# A minibinder against the Tse2 toxin domain

The binder covers a surface with two neighbouring parts: a pair of strands joined by a short loop, rich in hydrophobic side chains, and a helix that mixes acidic and basic residues with a nonpolar patch. The target is a Tse2 ADP-ribosyltransferase toxin domain-containing protein from Gammaproteobacteria. Nothing here is measured: structures and binding effects alike are computational predictions.

Target sequence: MFPKEFFIVPEELFRLGNSTSPKLSNVRQRDVDTTEINGIRVIIANGKGISVFDKEGINESPMTGWVWRFPPNTKPPVGLKMVQDKPHHYCISPMQNMPIDKFKGLLEEMALKATRVFKKEGKVV

Starting binder, 64 residues: QSLDEEFDRIFDQGAKMYFGEASEELRRRFRELMYELMNEKGLSRREAISKAFRILFLEYRARQ

Predicted complex (target, then binder):
């Protein structure tokens, strides 16, 4: 039954990024919902966040790029959690409402826990 | 009135959300970052606030 919450990385998970980064802190407007409080953009903690995939999920992606791996039992920085919203897909999400720049900082810390493993080629016509 | 008082007020509005505290050391460092970002890097007030908090947050985390 989804969504499921985890306070560790529950299985090996993968992220498409570039050759130097899993691109976790590149938070797009569609990745999260925000509001503004006293001139500060605040993310609403509702399970949305930065996508990561299990092995099947990454293999099904048509995208190309460098694949980065988080080992099972990796501890996210305090303030982040893992939310599985459907099979093969997780979001790295804020545990509670927080400024977007705090979230990006925590994601930069999370990114240090990943290792680049291989380059995924896209699907060709 | 003064830029210091304005920056301190801005810091106090955000500090609880970022740090859970509002120490004088953090407040002083935020001011320094605001002056650097606006005067030396030419950022707008809004851009400087966002970046100063992010830089300060990363510094704060590194000390934990």
């Amino acid at each position: 039954m989804f969504p499921k919450e985890f306070f560790i990385v529950p299985e090996e998970l993968f992220r498409l990024g570039n050759s130097t980064s899993p691109k976790l802190s590149n938070v797009r407007q569609r990745d999260v919902d925000t509001t503004e409080i006293n001139g500060i953009r605040v993310i609403i903690a509702n399970g949305k966040g930065i996508s990561v995939f299990d092995k099947e999920g990454i293999n099904e992606s048509p995208m190309t790029g460098w694949v980065w791996r988080f080992p099972p039992n990796t501890k996210p920085p305090v303030g982040l959690k893992m939310v599985q919203d459907k099979p093969h897909h997780y979001c790295i999400s804020p545990m509670q409402n927080m400024p977007i720049d705090k979230f990006k900082g925590l994601l930069e810390e999370m990114a240090l826990k990943a290792t680049r493993v291989f380059k995924k080629e896209g699907k060709v016509v | 009135q003064s830029l210091d008082e304005e920056f301190d007020r801005i810091f106090d509005q955000g500090a609880k959300m970022y740090f859970g505290e509002a120490s004088e050391e953090l407040r002083r460092r935020f001011r320094e970052l605001m002056y650097e970002l606006m005067n030396e890097k030419g950022l707008s007030r809004r851009e400087a606030i966002s970046k100063a908090f992010r830089i300060l947050f990363l510094e704060y985390r590194a000390r934990q």

On binder helix 1, Gln13 lies against target Asn38, while Met17 and Tyr18 gather around target Pro99 and Lys102. On binder helix 3, Arg46 forms a salt bridge with target Glu36, and Ser50, Arg54, Phe57, Leu58 and Arg61 line the target helix. Each step is made on the running best and compared with it, beginning with this design.

## The binder helices across the target's helix and strands

Step 1 is Arg54→Glu, on helix 3. Due to this swap, the predicted interaction is undermined. The arginine rests against target Asp101 and Lys104 and forms a salt bridge with Glu108; with glutamate, the binder cannot be placed reliably. Although target Lys104 might seem to invite a negative charge, the acidic residues on either side probably matter more and would repel it. Arg54 stays.

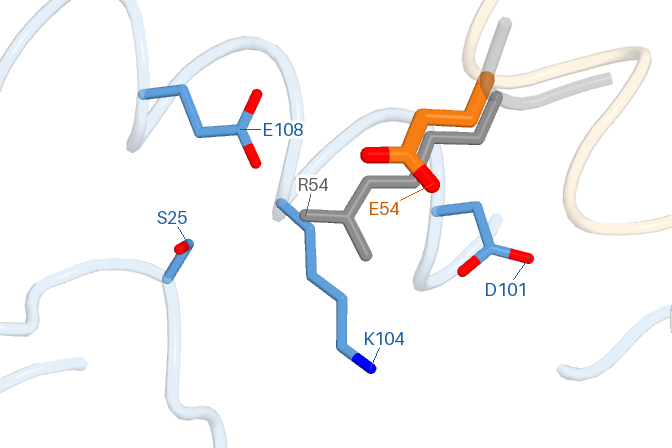
Arg54→Glu near target Asp101, Lys104 and Glu108, with the old side chain in gray, the new one in orange and target residues in blue. Here and below, any dashes link polar atoms that lie close in one sampled model; the text follows the consensus of the predictions, so the two can differ.

Step 2 moves to helix 1. In the event of Gln13→Leu, predicted affinity will probably stay put. Leucine leans on target Asn38 just as glutamine does, which suggests that the side-chain amide contributes little to this loop contact. The running best keeps Gln13.

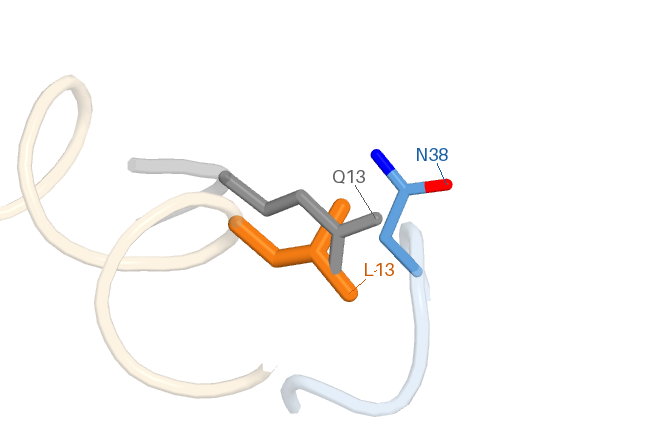
Gln13→Leu beside target Asn38.

Step 3, flag on Arg54→Gly/Arg61→Lys, both on helix 3: predicted affinity loss. The arginines pair with target Glu108 and Glu109 respectively, and the variant has no dependable binding geometry. Glycine removes a side chain and tends to loosen a helix, while lysine keeps the charge with less reach. Either could be responsible, and neither is kept.

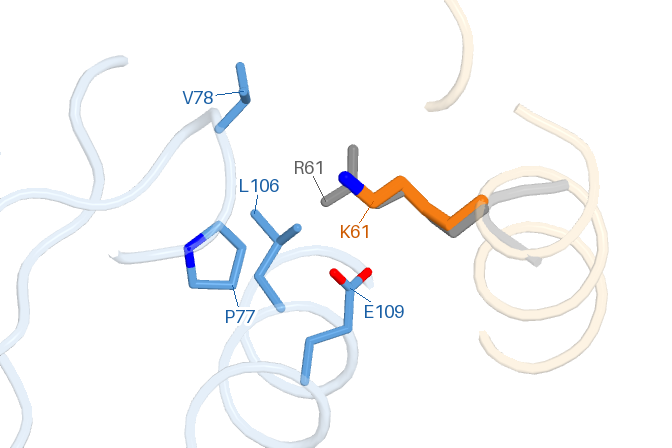
Arg61→Lys with target Pro77, Val78, Leu106 and Glu109.

Step 4 is Tyr18→His, on helix 1. Due to this swap, modelled binding weakens. The tyrosine nestles against target Pro99, Asp101 and Lys102, with a backbone hydrogen bond to Lys102. The histidine variant's placement is uncertain, but its smaller, more polar ring plausibly covers the proline and the lysine's hydrocarbon stem less well. Tyr18 stays.

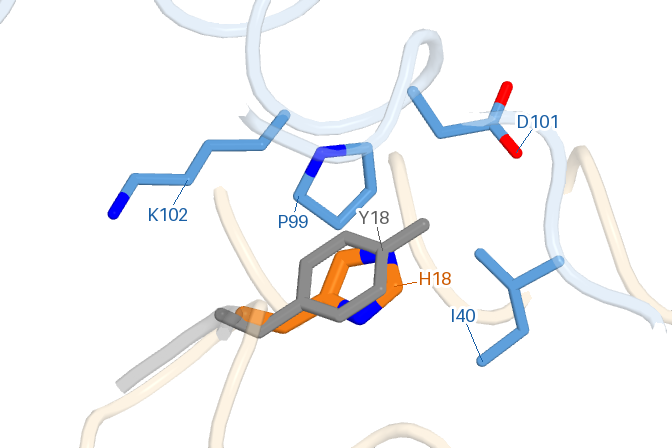
Tyr18→His among target Ile40, Pro99, Asp101 and Lys102.

Step 5 reverses a charge on helix 1. In the event of Arg9→Glu, affinity is expected to stay about level. Neither side chain makes lasting contact with the target, which probably explains why so drastic a chemical change matters so little. The swap is not carried forward.

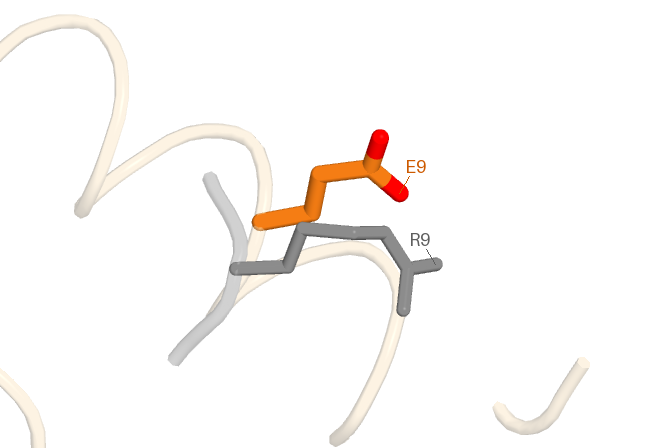
Arg9→Glu, with no target residue near enough to be drawn.

Step 6, flag on Met17→Phe, on helix 1: computed affinity falls. Methionine fits among target Ile40, Val42 and Pro99 and has a backbone hydrogen bond to Lys102. With phenylalanine, no trustworthy complex emerges. Both residues are hydrophobic, so shape is the likely issue: a flexible chain can follow a recess that a rigid ring cannot. Met17 stays.

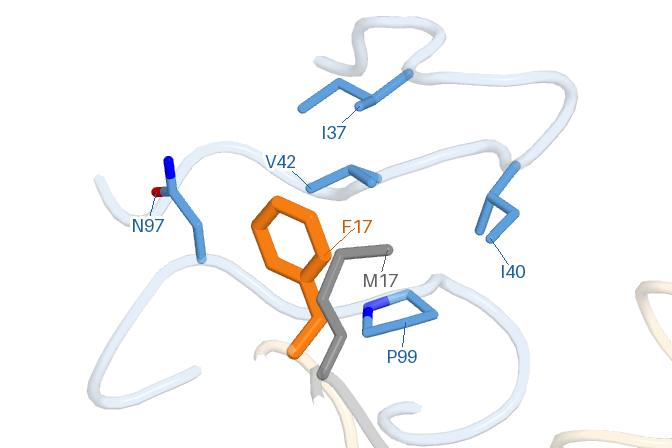
Met17→Phe among target Ile37, Ile40, Val42 and Pro99.

Step 7 is Arg61→His, near the end of helix 3. Due to this swap, the modelled interaction is undermined. Arginine makes a salt bridge with target Glu109, whereas the histidine variant cannot be positioned with confidence. Histidine is shorter and mostly uncharged at neutral pH, so it is probably a poor partner for that carboxylate. The starting design remains the running best.

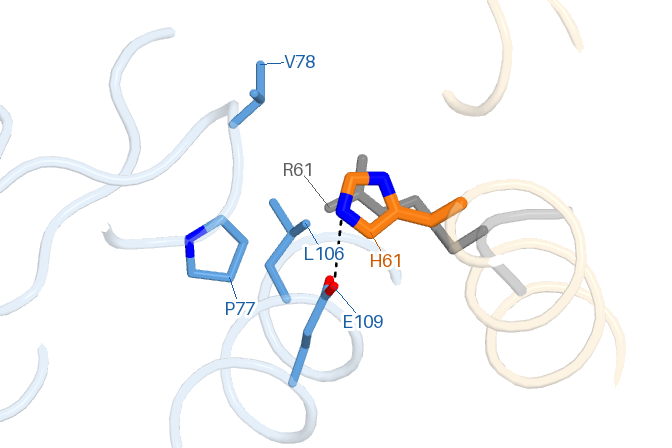
Arg61→His near target Pro77, Leu106 and Glu109.

## Around target Glu108 and Ile40

Step 8 stays on helix 3. In the event of Leu58→Arg, affinity is predicted to increase. Leucine lies over target Gly105; arginine instead forms a salt bridge with target Glu108, already the partner of binder Arg54. Glycine offers leucine little surface to bury, so exchanging that contact for a charge pair plausibly pays. Arg58 enters the running best.

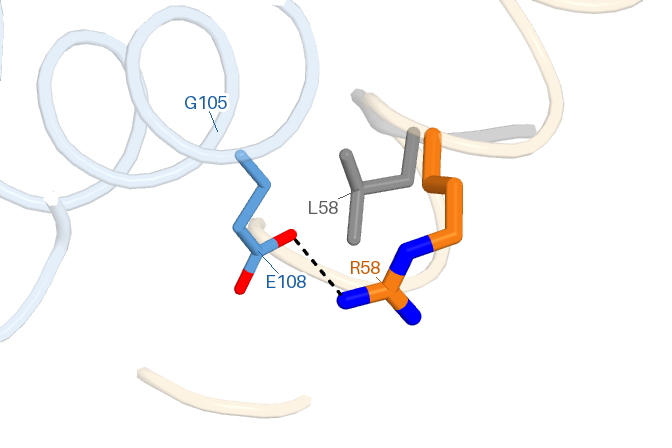
Leu58→Arg with target Gly105 and Glu108.

Step 9, flag on Gly14→Asn, on helix 1: predicted affinity gain. Glycine only grazes target Ile40, while asparagine sits against it. Binder Tyr18 and Phe53 now also meet Ile40, and Tyr18 gives up its contact with target Asp101. The gain may come from enclosing the isoleucine more fully, and replacing a flexible glycine may also steady the helix. Asn14 is carried forward with Arg58.

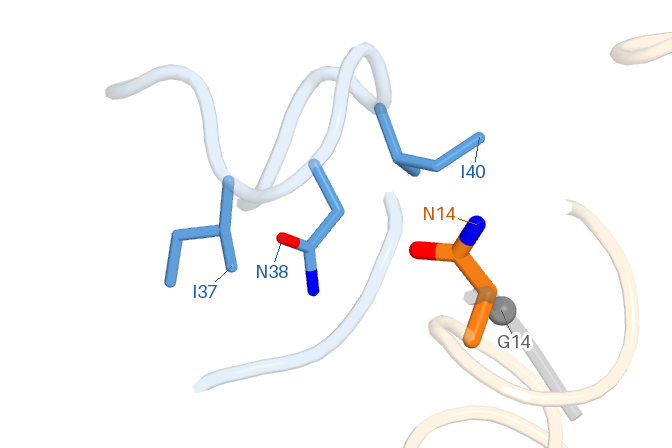
Gly14→Asn beside target Ile37, Asn38 and Ile40.

Step 10 is Gln13→His/Ser50→Leu, on helices 1 and 3. Due to this pair, the predicted interaction is severely undermined. In the running best, Gln13 lies against target Asn38 and shares a backbone hydrogen bond with it; histidine hardly reaches that residue. Ser50 hydrogen-bonds to target Asp101, whereas leucine merely brushes target Gly39, Ile40 and Asp101. Both positions trade a defined polar contact for a loose one, so the loss cannot be assigned to either alone. Both swaps are dropped.

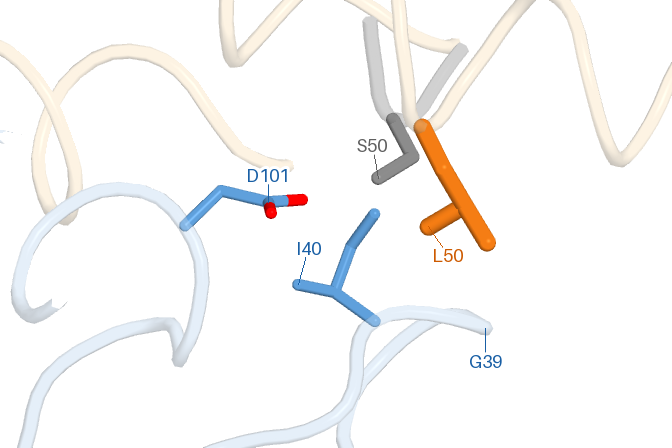
Ser50→Leu near target Gly39, Ile40 and Asp101.

Step 11 changes the neighbouring position on helix 3. In the event of Ile49→Leu, computed affinity will probably hold steady. Isoleucine is at the edge of contact with target Ile40, and leucine settles against it. The closer fit brings no clear benefit, so an added hydrophobic contact is not enough by itself. The running best keeps Ile49.

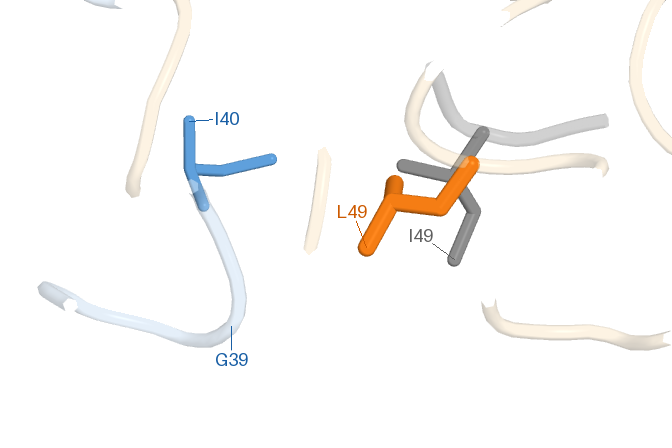
Ile49→Leu beside target Gly39 and Ile40.

## Arginines and aromatic rings facing the target helix

Step 12, flag on Arg61→Trp, on helix 3: large predicted affinity loss. Tryptophan cannot reproduce the salt bridge to target Glu109, and the binder's position becomes uncertain. Taken with the histidine result, this suggests that the site needs a long, positively charged side chain, for which a ring is no substitute. Arg61 stays.

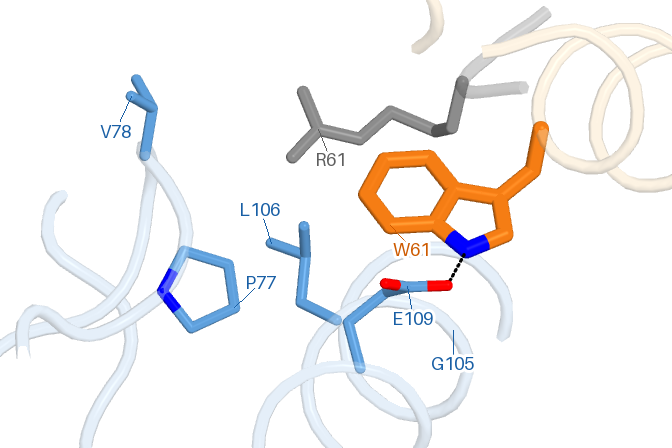
Arg61→Trp with target Pro77, Gly105, Leu106 and Glu109.

Step 13 is Gln13→Ala/Phe57→Tyr, on helices 1 and 3. Due to these swaps, modelled binding weakens sharply. Beforehand, Gln13 meets target Asn38 and Phe57 covers target Lys102, Gly105 and Leu106; afterwards, there is no reliable arrangement to inspect. Alanine offers the loop less surface, and tyrosine may push a hydroxyl into a snug nonpolar site. The earlier tolerance of leucine at binder position 13 makes the tyrosine a suspect, but neither swap is tested alone. Neither is kept.

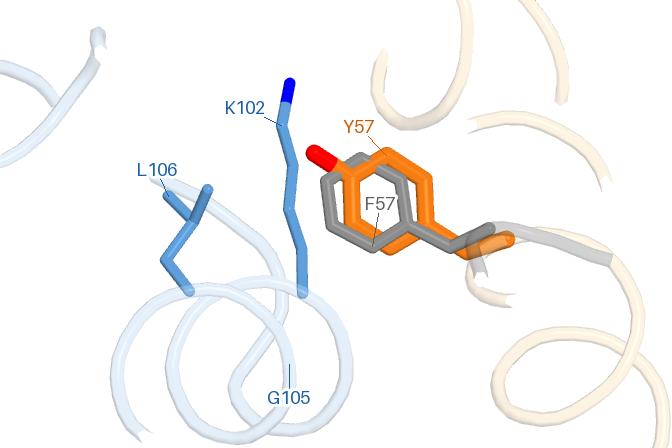
Phe57→Tyr with target Lys102, Gly105 and Leu106.

Step 14 returns to helix 1. In the event of Tyr18→Trp, affinity is expected to fall steeply. Tyrosine now sits among target Ile40, Pro99 and Lys102, still with its backbone hydrogen bond to Lys102. The tryptophan variant finds no convincing fit. Since smaller histidine also fares worse, the site appears to select for tyrosine's size and shape. Tyr18 stays.

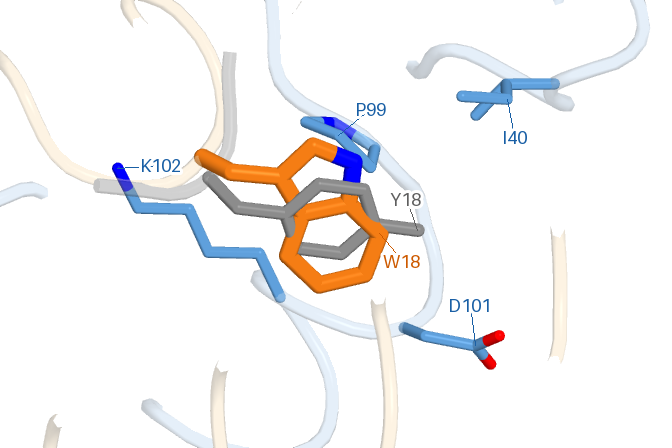
Tyr18→Trp among target Ile40, Pro99, Asp101 and Lys102.

Step 15, flag on Tyr18→Thr/Arg54→Lys, on helices 1 and 3: large loss of computed affinity. The binder adopts a different pose. Where tyrosine meets target Ile40, Pro99 and Lys102, threonine contacts target Ile37 and hydrogen-bonds to Asn97. Lysine lies against target Thr35 and Ile44, in place of the arginine's partners Asp101, Lys104 and Glu108. Changing an anchor on each helix probably releases the original arrangement, though the share of each swap is unknown. The running best is unchanged.

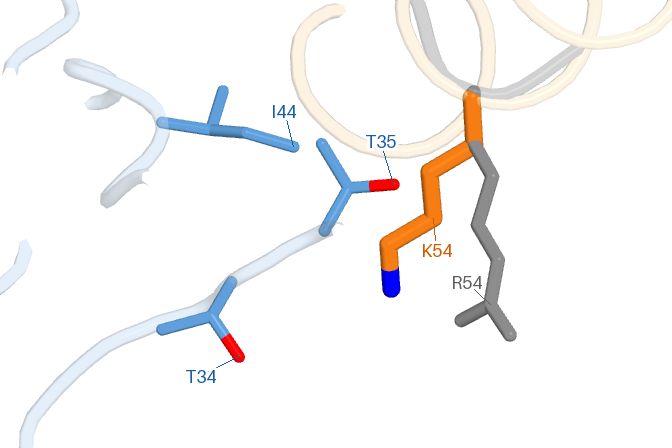
Arg54→Lys near target Thr34, Thr35 and Ile44, with the old binder laid onto the new pose.

## Binder helix 2 and the face of helix 3

Step 16 is Leu37→Ala/Ile49→Thr, on helices 2 and 3. Due to this pair, the predicted interaction is reinforced. Binder position 37 has no sustained target contact as either leucine or alanine, and threonine at 49 only skims target Ile40, as isoleucine does. The contacts do not explain the gain. Smaller side chains might let the binder's helices settle differently, but that is conjecture, and neither swap can take the credit alone. Both join the running best.

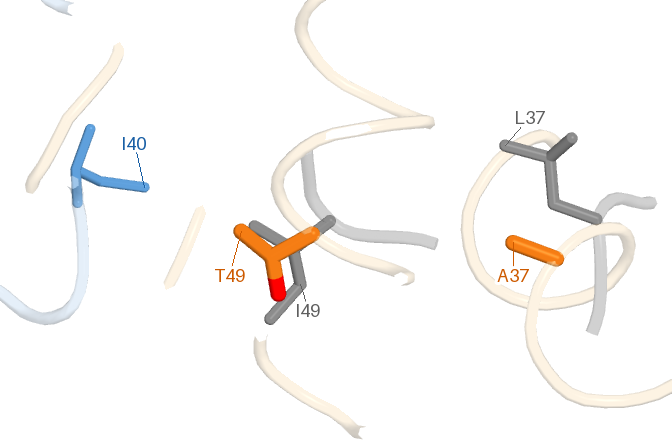
Ile49→Thr and Leu37→Ala, with target Ile40.

Step 17 concerns helix 3. In the event of Phe57→Trp, affinity is predicted to decrease greatly. Phenylalanine spans target Lys102, Gly105 and Leu106, while tryptophan retains only Lys102. Elsewhere, binder Met17 loses its contact with target Ile37, and binder Arg54 parts from target Lys104, which removes some packing along with a close approach of like charges. The larger ring probably cannot lie as close to the target helix and shifts the wider interface. Phe57 stays.

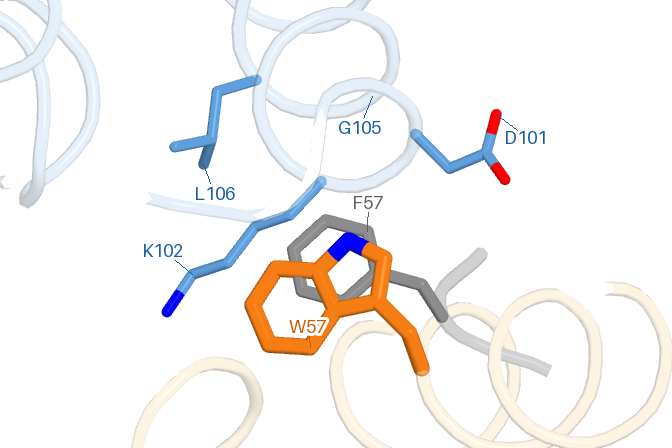
Phe57→Trp with target Asp101, Lys102, Gly105 and Leu106.

## The interface as a whole

The overall best design carries Gly14→Asn/Leu37→Ala/Ile49→Thr/Leu58→Arg. Its predicted binding is far better than that of the starting design, and its interface is modelled with confidence.

Final binder: QSLDEEFDRIFDQNAKMYFGEASEELRRRFRELMYEAMNEKGLSRREATSKAFRILFREYRARQ

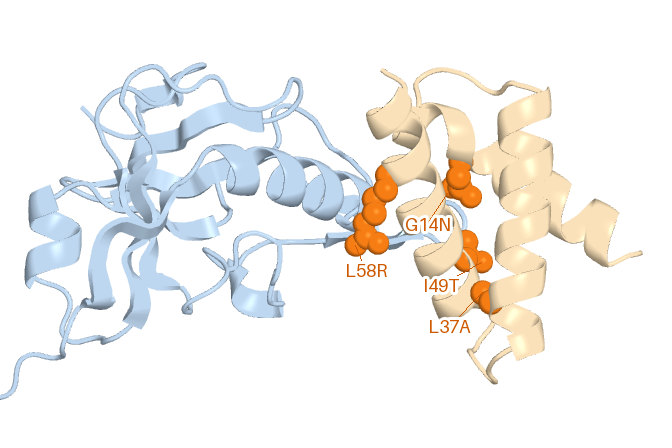
The whole final complex, with the target in pale blue, the binder in pale orange and the side chains that differ from the start as orange spheres.

The predictions favor a closely fitted hydrophobic centre. That means flexible binder Met17 against target Ile37, Ile40, Val42 and Pro99, binder Tyr18 among target Ile40, Pro99 and Lys102, and binder Phe57 over target Lys102, Gly105 and Leu106. At binder position 14, asparagine is preferred to glycine, joining Tyr18 and Phe53 around target Ile40.

Around that centre, they favor long, positive side chains facing the target's glutamates: Arg54 and Arg58 at Glu108, and Arg61 at Glu109. Binder Arg46 pairs with target Glu36 but is never varied. Small, polar Ser50 supplies a hydrogen bond to target Asp101, though its contribution is not isolated. Binder positions 9, 13 and 49 each tolerate the single swap tried there, and Ala37 with Thr49 is favored as a pair.

The predictions argue against a rigid ring at binder position 17, a smaller or larger ring at 18, a bulkier ring at 57, a negative charge at 54, and a ring in place of the arginine at 61. The favored binder matches the target's shape at the centre and reaches its glutamates with arginines.